Fitting a minibinder to maltose O-acetyltransferase

The surface covered on maltose O-acetyltransferase, an enzyme from Enterobacterales, is a run of strands and their connecting loops. A tryptophan, a phenylalanine and a tyrosine offer rings to lean against. Small and aliphatic residues lie toward one end, and asparagines and arginines toward the other.

The target sequence: MFNYWILLLKKRISPLAASIFFNSSQASRKKKNRILGKAGIKTNGSFTIRPPFFFEKGNILIGSNSYINSGCVILDHAQVIIGESTFIGPHVTLTTVAHPTSPAERCSRLLKQPIRIGNNVWIGAGAVILPGVTIGDGSIVAANSVVNCDVQPNSLYAGAPAVFKKNLE

The starting binder, 74 residues long: SPVKVTPAQLRQIRRFVVAMAEYAGLLGKIIHDEMMDPDDPDHPIAFDAVLDGDRVIIDLTQGDRRERVVVPAS

This is the structural model for those sequences.
């Protein structure tokens, strides 16, 4: 297991090393967040992530007072921005990557598009956010939704694929 | 002692629970989630809630604290 004090001495650590420490250590939230920062996860304040948590590159911004529940996976090959006071339910997947839909091209390249999640968003358990999606401030994504399009602010979206259901204002 | 939630936090929880019941197929099911407490970041506010007719029944947990709150669904 990775030792906090050895990791603290390093200027930078890999996302893999940070994930192993984060998921196996009894260290405080502040110590764990510091190690995530050495792996590239940036913030403007305090945030909480519950283990287990998996990420690939450390290309993630998380706003203050945001909460990511257990079992989340972020494939951050392009940038993932999560705003302030945003709550992400358990087992949510954020993926910035896809393979080409053509079988002939499937293995030849990786398609990458960033994800931006606004402020005061609440993403229900088990939702999947696909490459290139922007989720507007104040919105709710229902549990187990598959979001393949932008979500308007202050709106409820639900389903697979997710569609607009109502304005929350 | 009670879980210290603000009226705004209760409105957030109620709105989320109603949304899950009506639009995620969870009507009549217990809906669980957790939210950040900015005043106590190490102890999230957790809830187990159900939409029951015109009311939302919410069981709150924060650390060792437990509380049941019943609010109107609208």
């Amino acid at each position: 297991m990775f030792n906090y004090w050895i990791l603290l001495l390093k200027k930078r650590i890999s996302p893999l090393a940070a994930s192993i420490f984060f998921n196996s250590s009894q260290a405080s939230r502040k110590k764990k967040n510091r190690i995530l920062g050495k792996a590239g996860i940036k913030t403007n304040g305090s945030f909480t992530i519950r283990p287990p948590f998996f990420f690939e590159k450390g290309n993630i911004l998380i706003g203050s007072n945001s909460y990511i529940n257990s079992g989340c996976v972020i494939l951050d090959h392009a940038q993932v921005i999560i705003g302030e006071s945003t709550f992400i339910g358990p087992h949510v997947t954020l993926t910035t990557v896809a393979h080409p839909t053509s079988p002939a091209e499937r293995c030849s390249r990786l398609l990458k598009q960033p994800i931006r999640i606004g402020n005061n968003v609440w993403i229900g358990a088990g939702a999947v956010i696909l490459p290139g999606v922007t989720i507007g401030d104040g919105s709710i994504v229902a549990a187990n939704s598959v979001v393949n399009c932008d979500v308007q602010p202050n709106s409820l979206y639900a389903g697979a694929p997710a569609v607009f259901k109502k304005n929350l204002e | 002692s009670p879980v210290k939630v603000t009226p705004a936090q209760l409105r957030q929880i109620r709105r989320f629970v109603v949304a899950m019941a009506e639009y995620a197929g969870l009507l009549g099911k217990i809906i669980h989630d957790e939210m950040m407490d900015p005043d106590d970041p190490d102890h999230p506010i957790a809830f187990d809630a159900v939409l029951d007719g015109d009311r939302v029944i919410i069981d709150l947990t924060q650390g060792d604290r437990r509380e049941r709150v019943v609010v109107p669904a609208s």

The binder meets the aliphatic end with its first helix, and the more polar end with its first strand and the following loop. All structures and outcomes here are model predictions, so experiments could tell a different story. Every swap is made in the binder, on the running best, which at first is the starting design.

Round 1 tries I13L+F16M+A24V, and predicted binding is far weaker. Binder F16 originally lies against target W122, G124 and I140, while I13 grazes target W122 and A24 meets target A143. The variant cannot be placed reliably, so its contacts are unknown. Flexible methionine may be a poor substitute for a broad ring, though the other swaps could also matter.

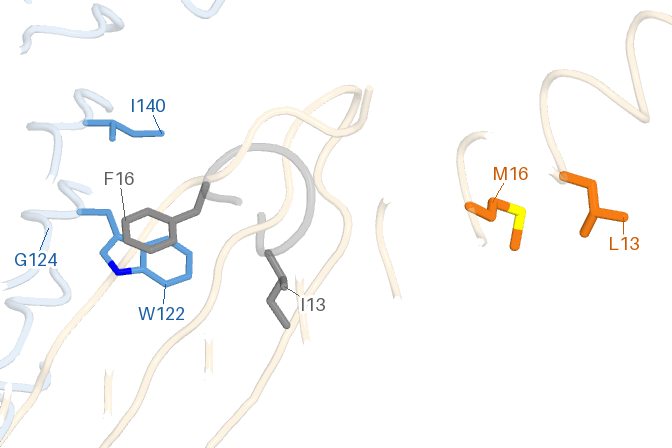
F16M and I13L, overlaid on the earlier pose near target W122, G124 and I140, with old side chains gray, new ones orange and target residues blue. In every panel, a dashed line is a polar contact in that particular model; the discussion ignores those that don't recur across predictions.

Round 2, D33L+E34Y+M36S, underperforms badly in silico. The swaps remove D33's hydrogen bonds to target N69 and W122 and E34's salt bridge to target R50, and shorten a methionine that rests on target F47, N65 and Y67. No dependable pose emerges, perhaps because charge pairing and packing go together.

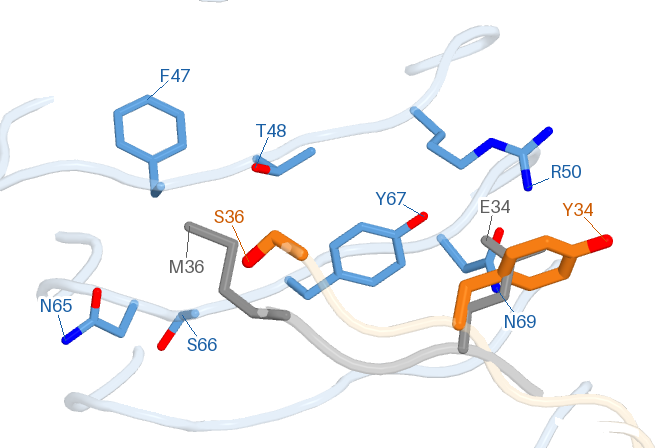
E34Y and M36S, overlaid on the earlier pose near target F47, R50, N65 and Y67.

With E34S+P44L in round 3, the design is much less likely to bind, by the model. Both original residues touch target Y67, and E34 also hydrogen-bonds to it while pairing with target R50. The new arrangement is uncertain, but short, neutral serine seems unlikely to do both of glutamate's jobs.

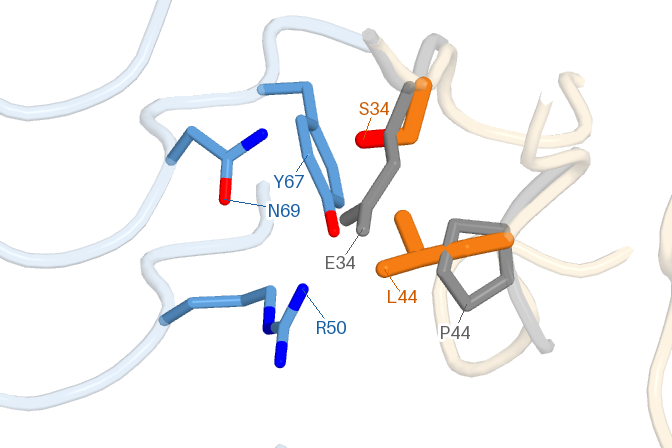
E34S and P44L, overlaid on the earlier pose near target R50, Y67 and N69.

Round 4 brings F16H+P41D, and predicted affinity is far lower. Histidine keeps a ring at position 16, but a more polar one, which may suit target W122 and I140 poorly. Binder P41 leans on target R29. An aspartate could in principle pair with that arginine, but it gives up proline's rigidity, and no trustworthy pose supports the pairing.

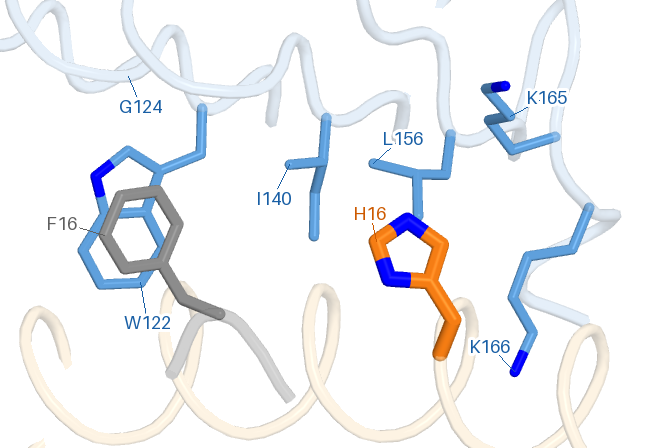
F16H, overlaid on the earlier pose near target W122, G124 and I140.

In round 5, M20I+Y23G+F47Y makes predicted binding much weaker. Binder M20 covers target A142 and A143, Y23 lies along target L156, K165 and K166, and the binder's F47 touches target W122. Erasing the tyrosine side chain with a helix-loosening glycine is a plausible cause, although the variant's placement is unresolved.

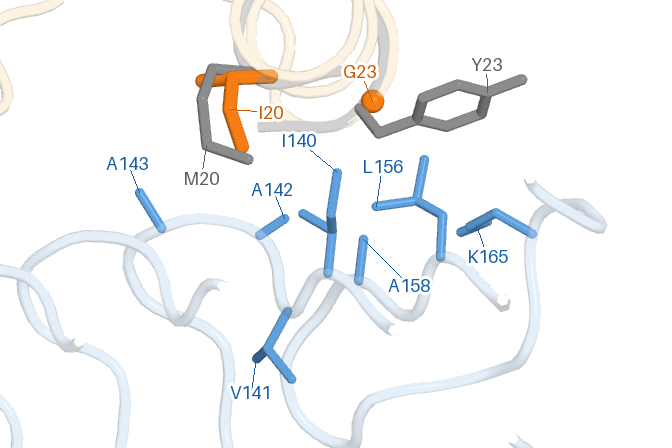
M20I and Y23G, overlaid on the earlier pose near target A142, A143, L156 and K165.

Round 6 tests Q12K+P38I, which falls far behind in silico. Beforehand, Q12 hydrogen-bonds to target N120 and the loop residue P38 sits against target N65. Lysine cannot accept a hydrogen bond as glutamine can, and isoleucine frees the loop backbone, but without a credible pose the cause stays open.

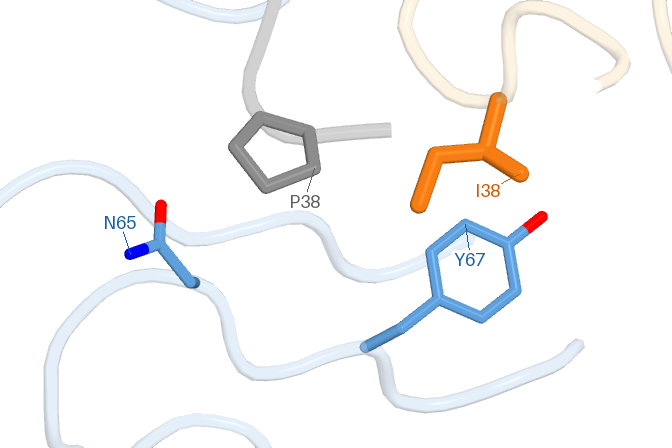
P38I, overlaid on the earlier pose near target N65 and Y67.

Round 7 combines I13V+F16A+Y23K, and the model finds binding far less likely. The helix gives up the ring facing target W122 and I140 and the ring facing target L156. The binder no longer settles into a clear position, plausibly because so much nonpolar surface is gone.

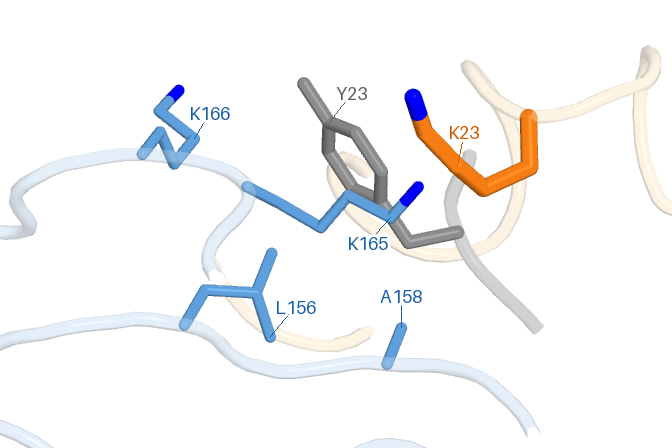
Y23K, overlaid on the earlier pose near target L156, K165 and K166.

For I13V+F16I+A19V in round 8, predicted affinity drops steeply. These helix positions face target W122, I140 and L156, and all stay hydrophobic, yet the docking becomes uncertain. Shape may be the issue: valine and isoleucine branch close to the backbone and cannot mimic a flat ring or a compact alanine.

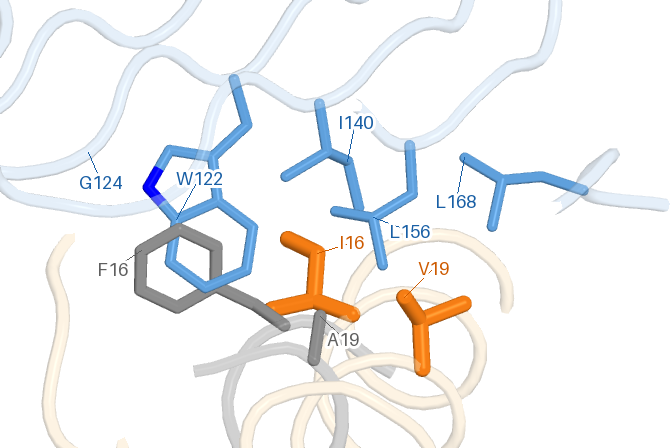
F16I and A19V with target W122, G124, I140 and L156.

Round 9, D33V+M36P, gives far weaker predicted binding. Valine cannot reproduce D33's hydrogen bonds to target N69 and W122, and proline lacks M36's reach toward target F47 and Y67. Proline might also bend the loop, though the modelled complex is too doubtful to tell.

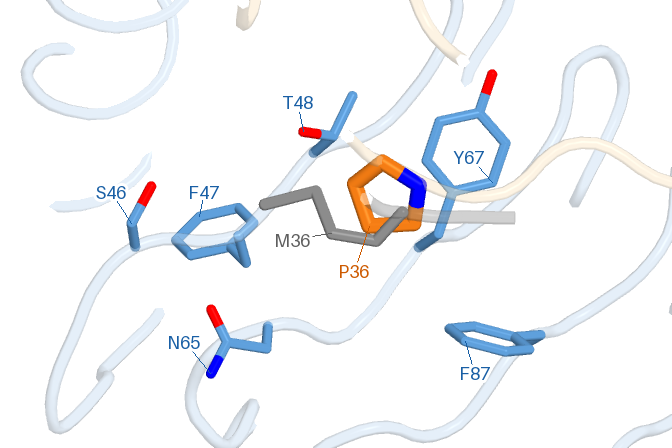
M36P, overlaid on the earlier pose near target F47, N65 and Y67.

In round 10, M20V+Y23L underperforms by a wide margin in silico. Valine offers less reach toward target A142 and A143, and leucine has no flat face to lay along target L156 and the nearby lysines. Either could loosen the helix's fit, but the new contacts cannot be read reliably.

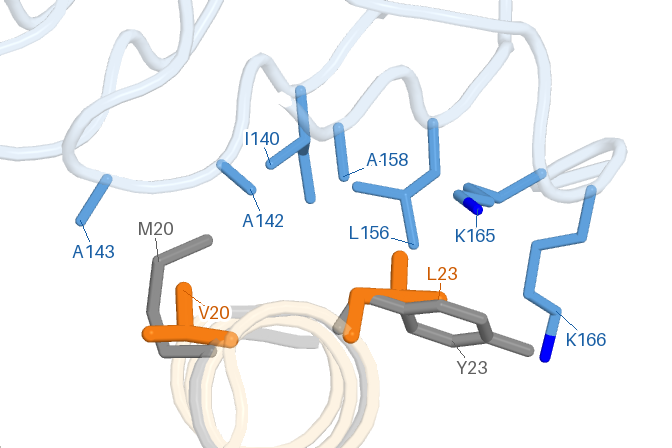
Y23L and M20V, overlaid on the earlier pose near target A142, A143, L156 and K165.

Round 11 makes F16H+M20L+Y23I, and computed affinity is much lower. This reshapes the helix face spanning target W122, A142 and L156, and no convincing pose results. It fits a preference for the original rings at 16 and 23, though neither is changed alone.

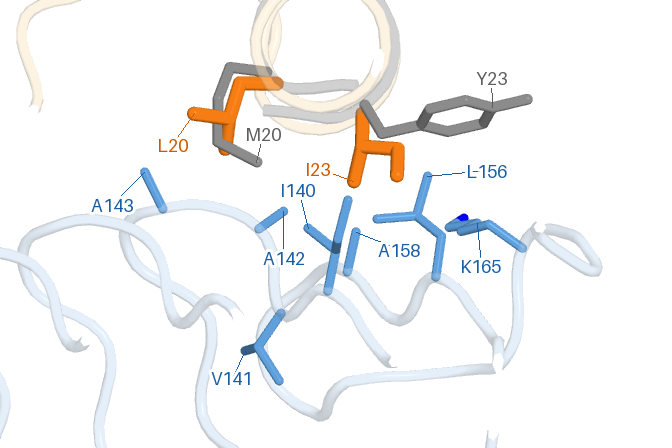
Y23I and M20L, overlaid on the earlier pose near target A142, A143, L156 and K165.

Round 12 tries M20Q+E67Q, and predicted binding is stronger. Where methionine simply rests on target A142 and A143, Q20 keeps the A142 contact and hydrogen-bonds to the backbone of A143. Small side chains can leave backbone accessible, which may be why an amide of methionine's length suits this spot. Binder R15 also gains a hydrogen bond to the backbone of target L168. Binder position 67 makes no lasting contact before or after, so Q20 is the likelier contributor, though it is not isolated. Both swaps join the running best.

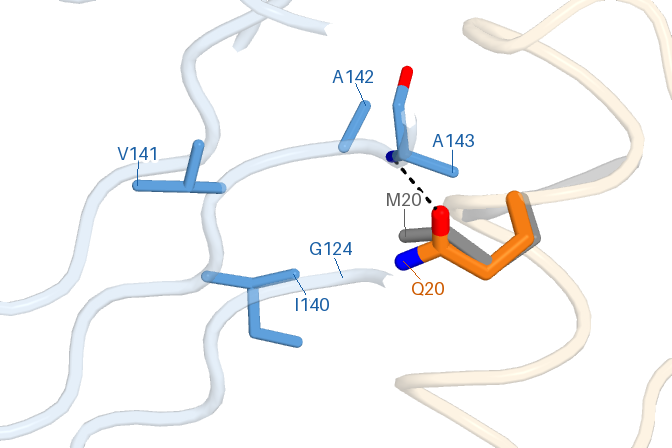
M20Q with target I140, V141, A142 and A143.

Round 13 brings L27K+D33F+D52E, and predicted affinity is far higher. Binder position 33 trades its hydrogen bonds to target N69 and W122 for packing against target F87, G89 and W122. Glycine plausibly leaves room for a ring between the target's aromatic side chains. Binder Q12 and M35 now touch target W122 too, and Y23 reaches target A158. Positions 27 and 52 have no steady contact in either form, but indirect effects remain possible. All three swaps are carried forward.

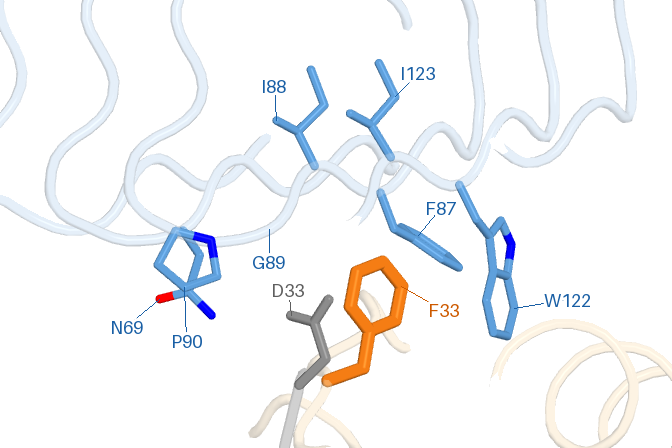
D33F with target N69, F87, G89 and W122.

In round 14, F33L+M36I+F47K leaves the design much less likely to bind than the new running best, by the model. Binder F33 and F47 both press on target W122, while M36 spreads across target S46, F47, N65, Y67 and F87. The variant finds no clear seat, perhaps because it loses both rings and brings a charge toward the tryptophan.

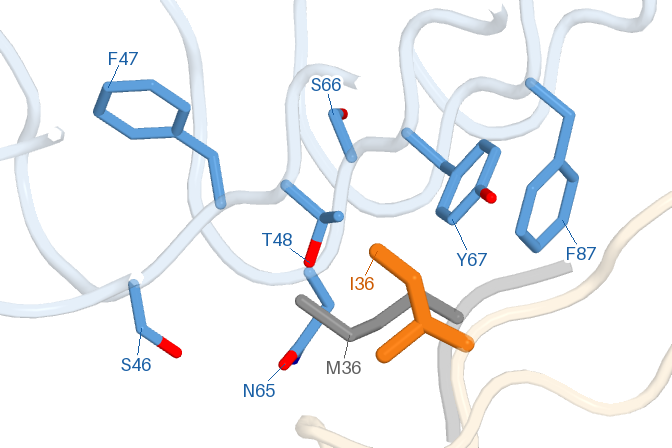
M36I with target S46, F47, N65, Y67 and F87.

Round 15, A19V+Q20I+P38A, sharply weakens predicted binding. Isoleucine cannot make Q20's hydrogen bond to target A143, valine may crowd target L156, and alanine replaces the proline beside target N65. With the pose undetermined, any of these could be responsible.

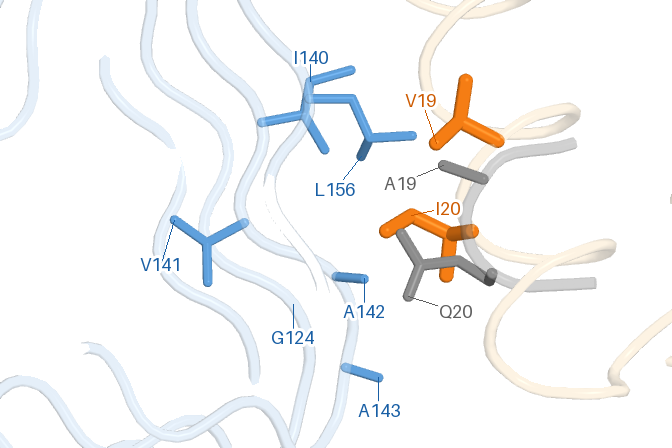
Q20I and A19V with target A142, A143 and L156.

Round 16 tests F33D+M36Q, which underperforms in silico. D33 recovers its hydrogen bonds to target N69 and W122 but leaves target F87 and G89. Q36 hydrogen-bonds to target T48 and keeps touching N65 and Y67, while losing target S46, F47 and F87. Binder Y23 also slips off target A158, and M35 off target W122. The added hydrogen bonds apparently do not repay the lost packing.

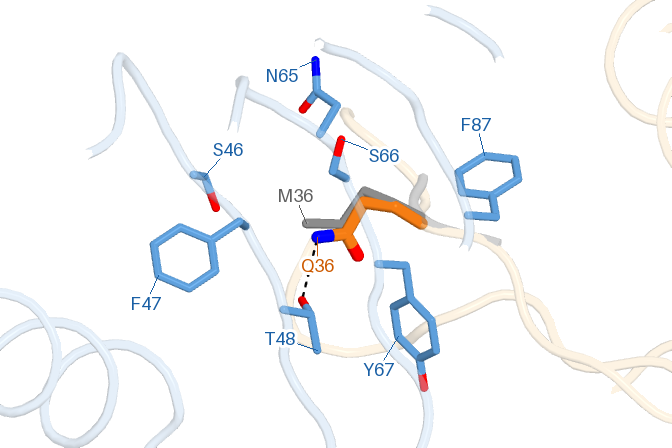
M36Q with target F47, T48, N65, Y67 and F87.

With A24I+D42L in round 17, predicted affinity is much lower. Binder A24 sits against target A143, where isoleucine may be too bulky, and leucine cannot keep D42's salt bridge to target R29. The model offers no firm placement to distinguish these explanations.

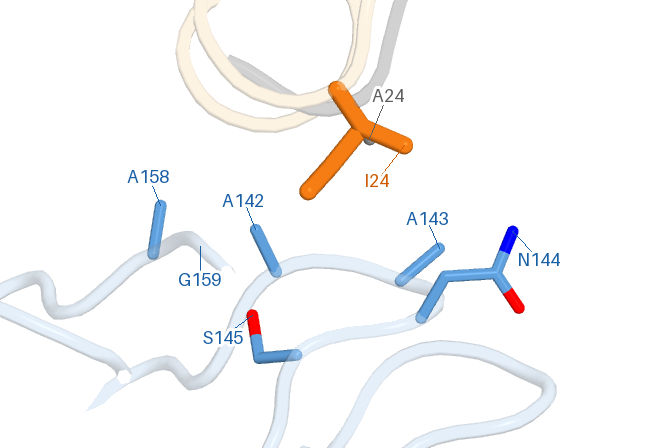
A24I, overlaid on the earlier pose near target A142, A143 and N144.

Round 18 makes E34D+M35A+P41L, and predicted binding is far weaker. D34 still touches target Y67 and finds a hydrogen bond to target N69, but loses both the salt bridge to target R50 and the hydrogen bond to Y67. A35 keeps target F87 but not W122. L41 touches target R29 and now S46, while binder M36 gains target T48 and P38 leaves target N65. Side-chain length seems to matter even when charge is preserved, though the swaps cannot be separated.

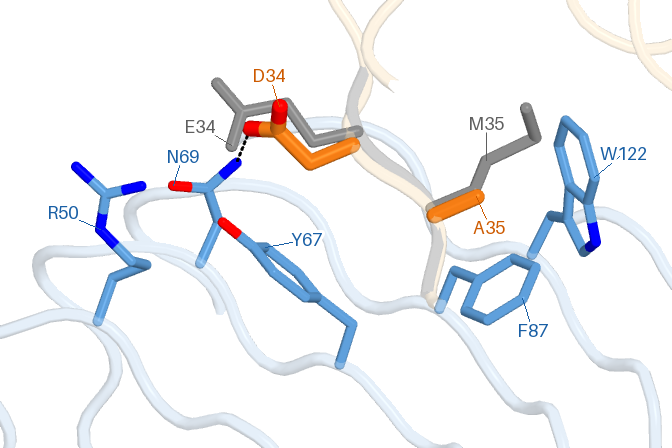
E34D and M35A with target R50, Y67, N69, F87 and W122.

The overall best is the round 13 design, carrying M20Q+L27K+D33F+D52E+E67Q. It far outperforms the start in silico, and its interface is predicted with confidence.

Its sequence: SPVKVTPAQLRQIRRFVVAQAEYAGLKGKIIHFEMMDPDDPDHPIAFDAVLEGDRVIIDLTQGDRRQRVVVPAS

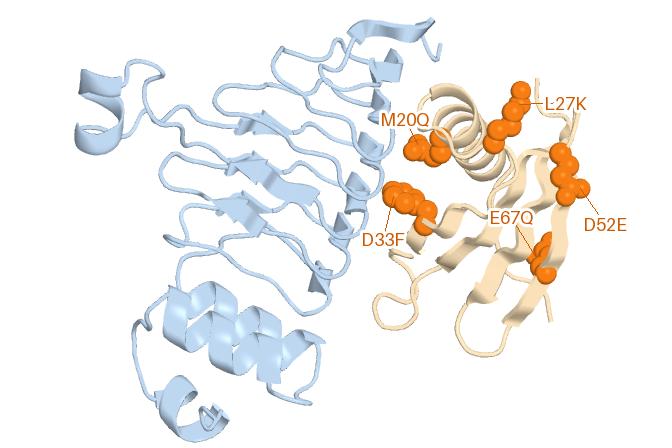
The final complex, with the target pale blue, the binder pale orange and side chains that differ from the start as orange spheres.

The predictions favor a binder that surrounds target W122 and F87 with aromatic and long nonpolar side chains: phenylalanine at binder positions 16, 33 and 47, and methionine at 35 and 36. Along the helix and just past it, they favor glutamine at 20 to reach the backbone of target A143, tyrosine at 23 over target L156, and small alanines at 19 and 24. At the polar end, the preferred design keeps E34 paired with target R50, D42 paired with target R29, and its loop prolines.

Because the swaps come in groups, each preference is an inference. Taken together, the predictions argue against replacing interface rings with aliphatic or polar side chains, putting valine or isoleucine on the helix's contact face, shortening or neutralizing the salt-bridging acids, and giving up packing around target F87 for extra hydrogen bonds.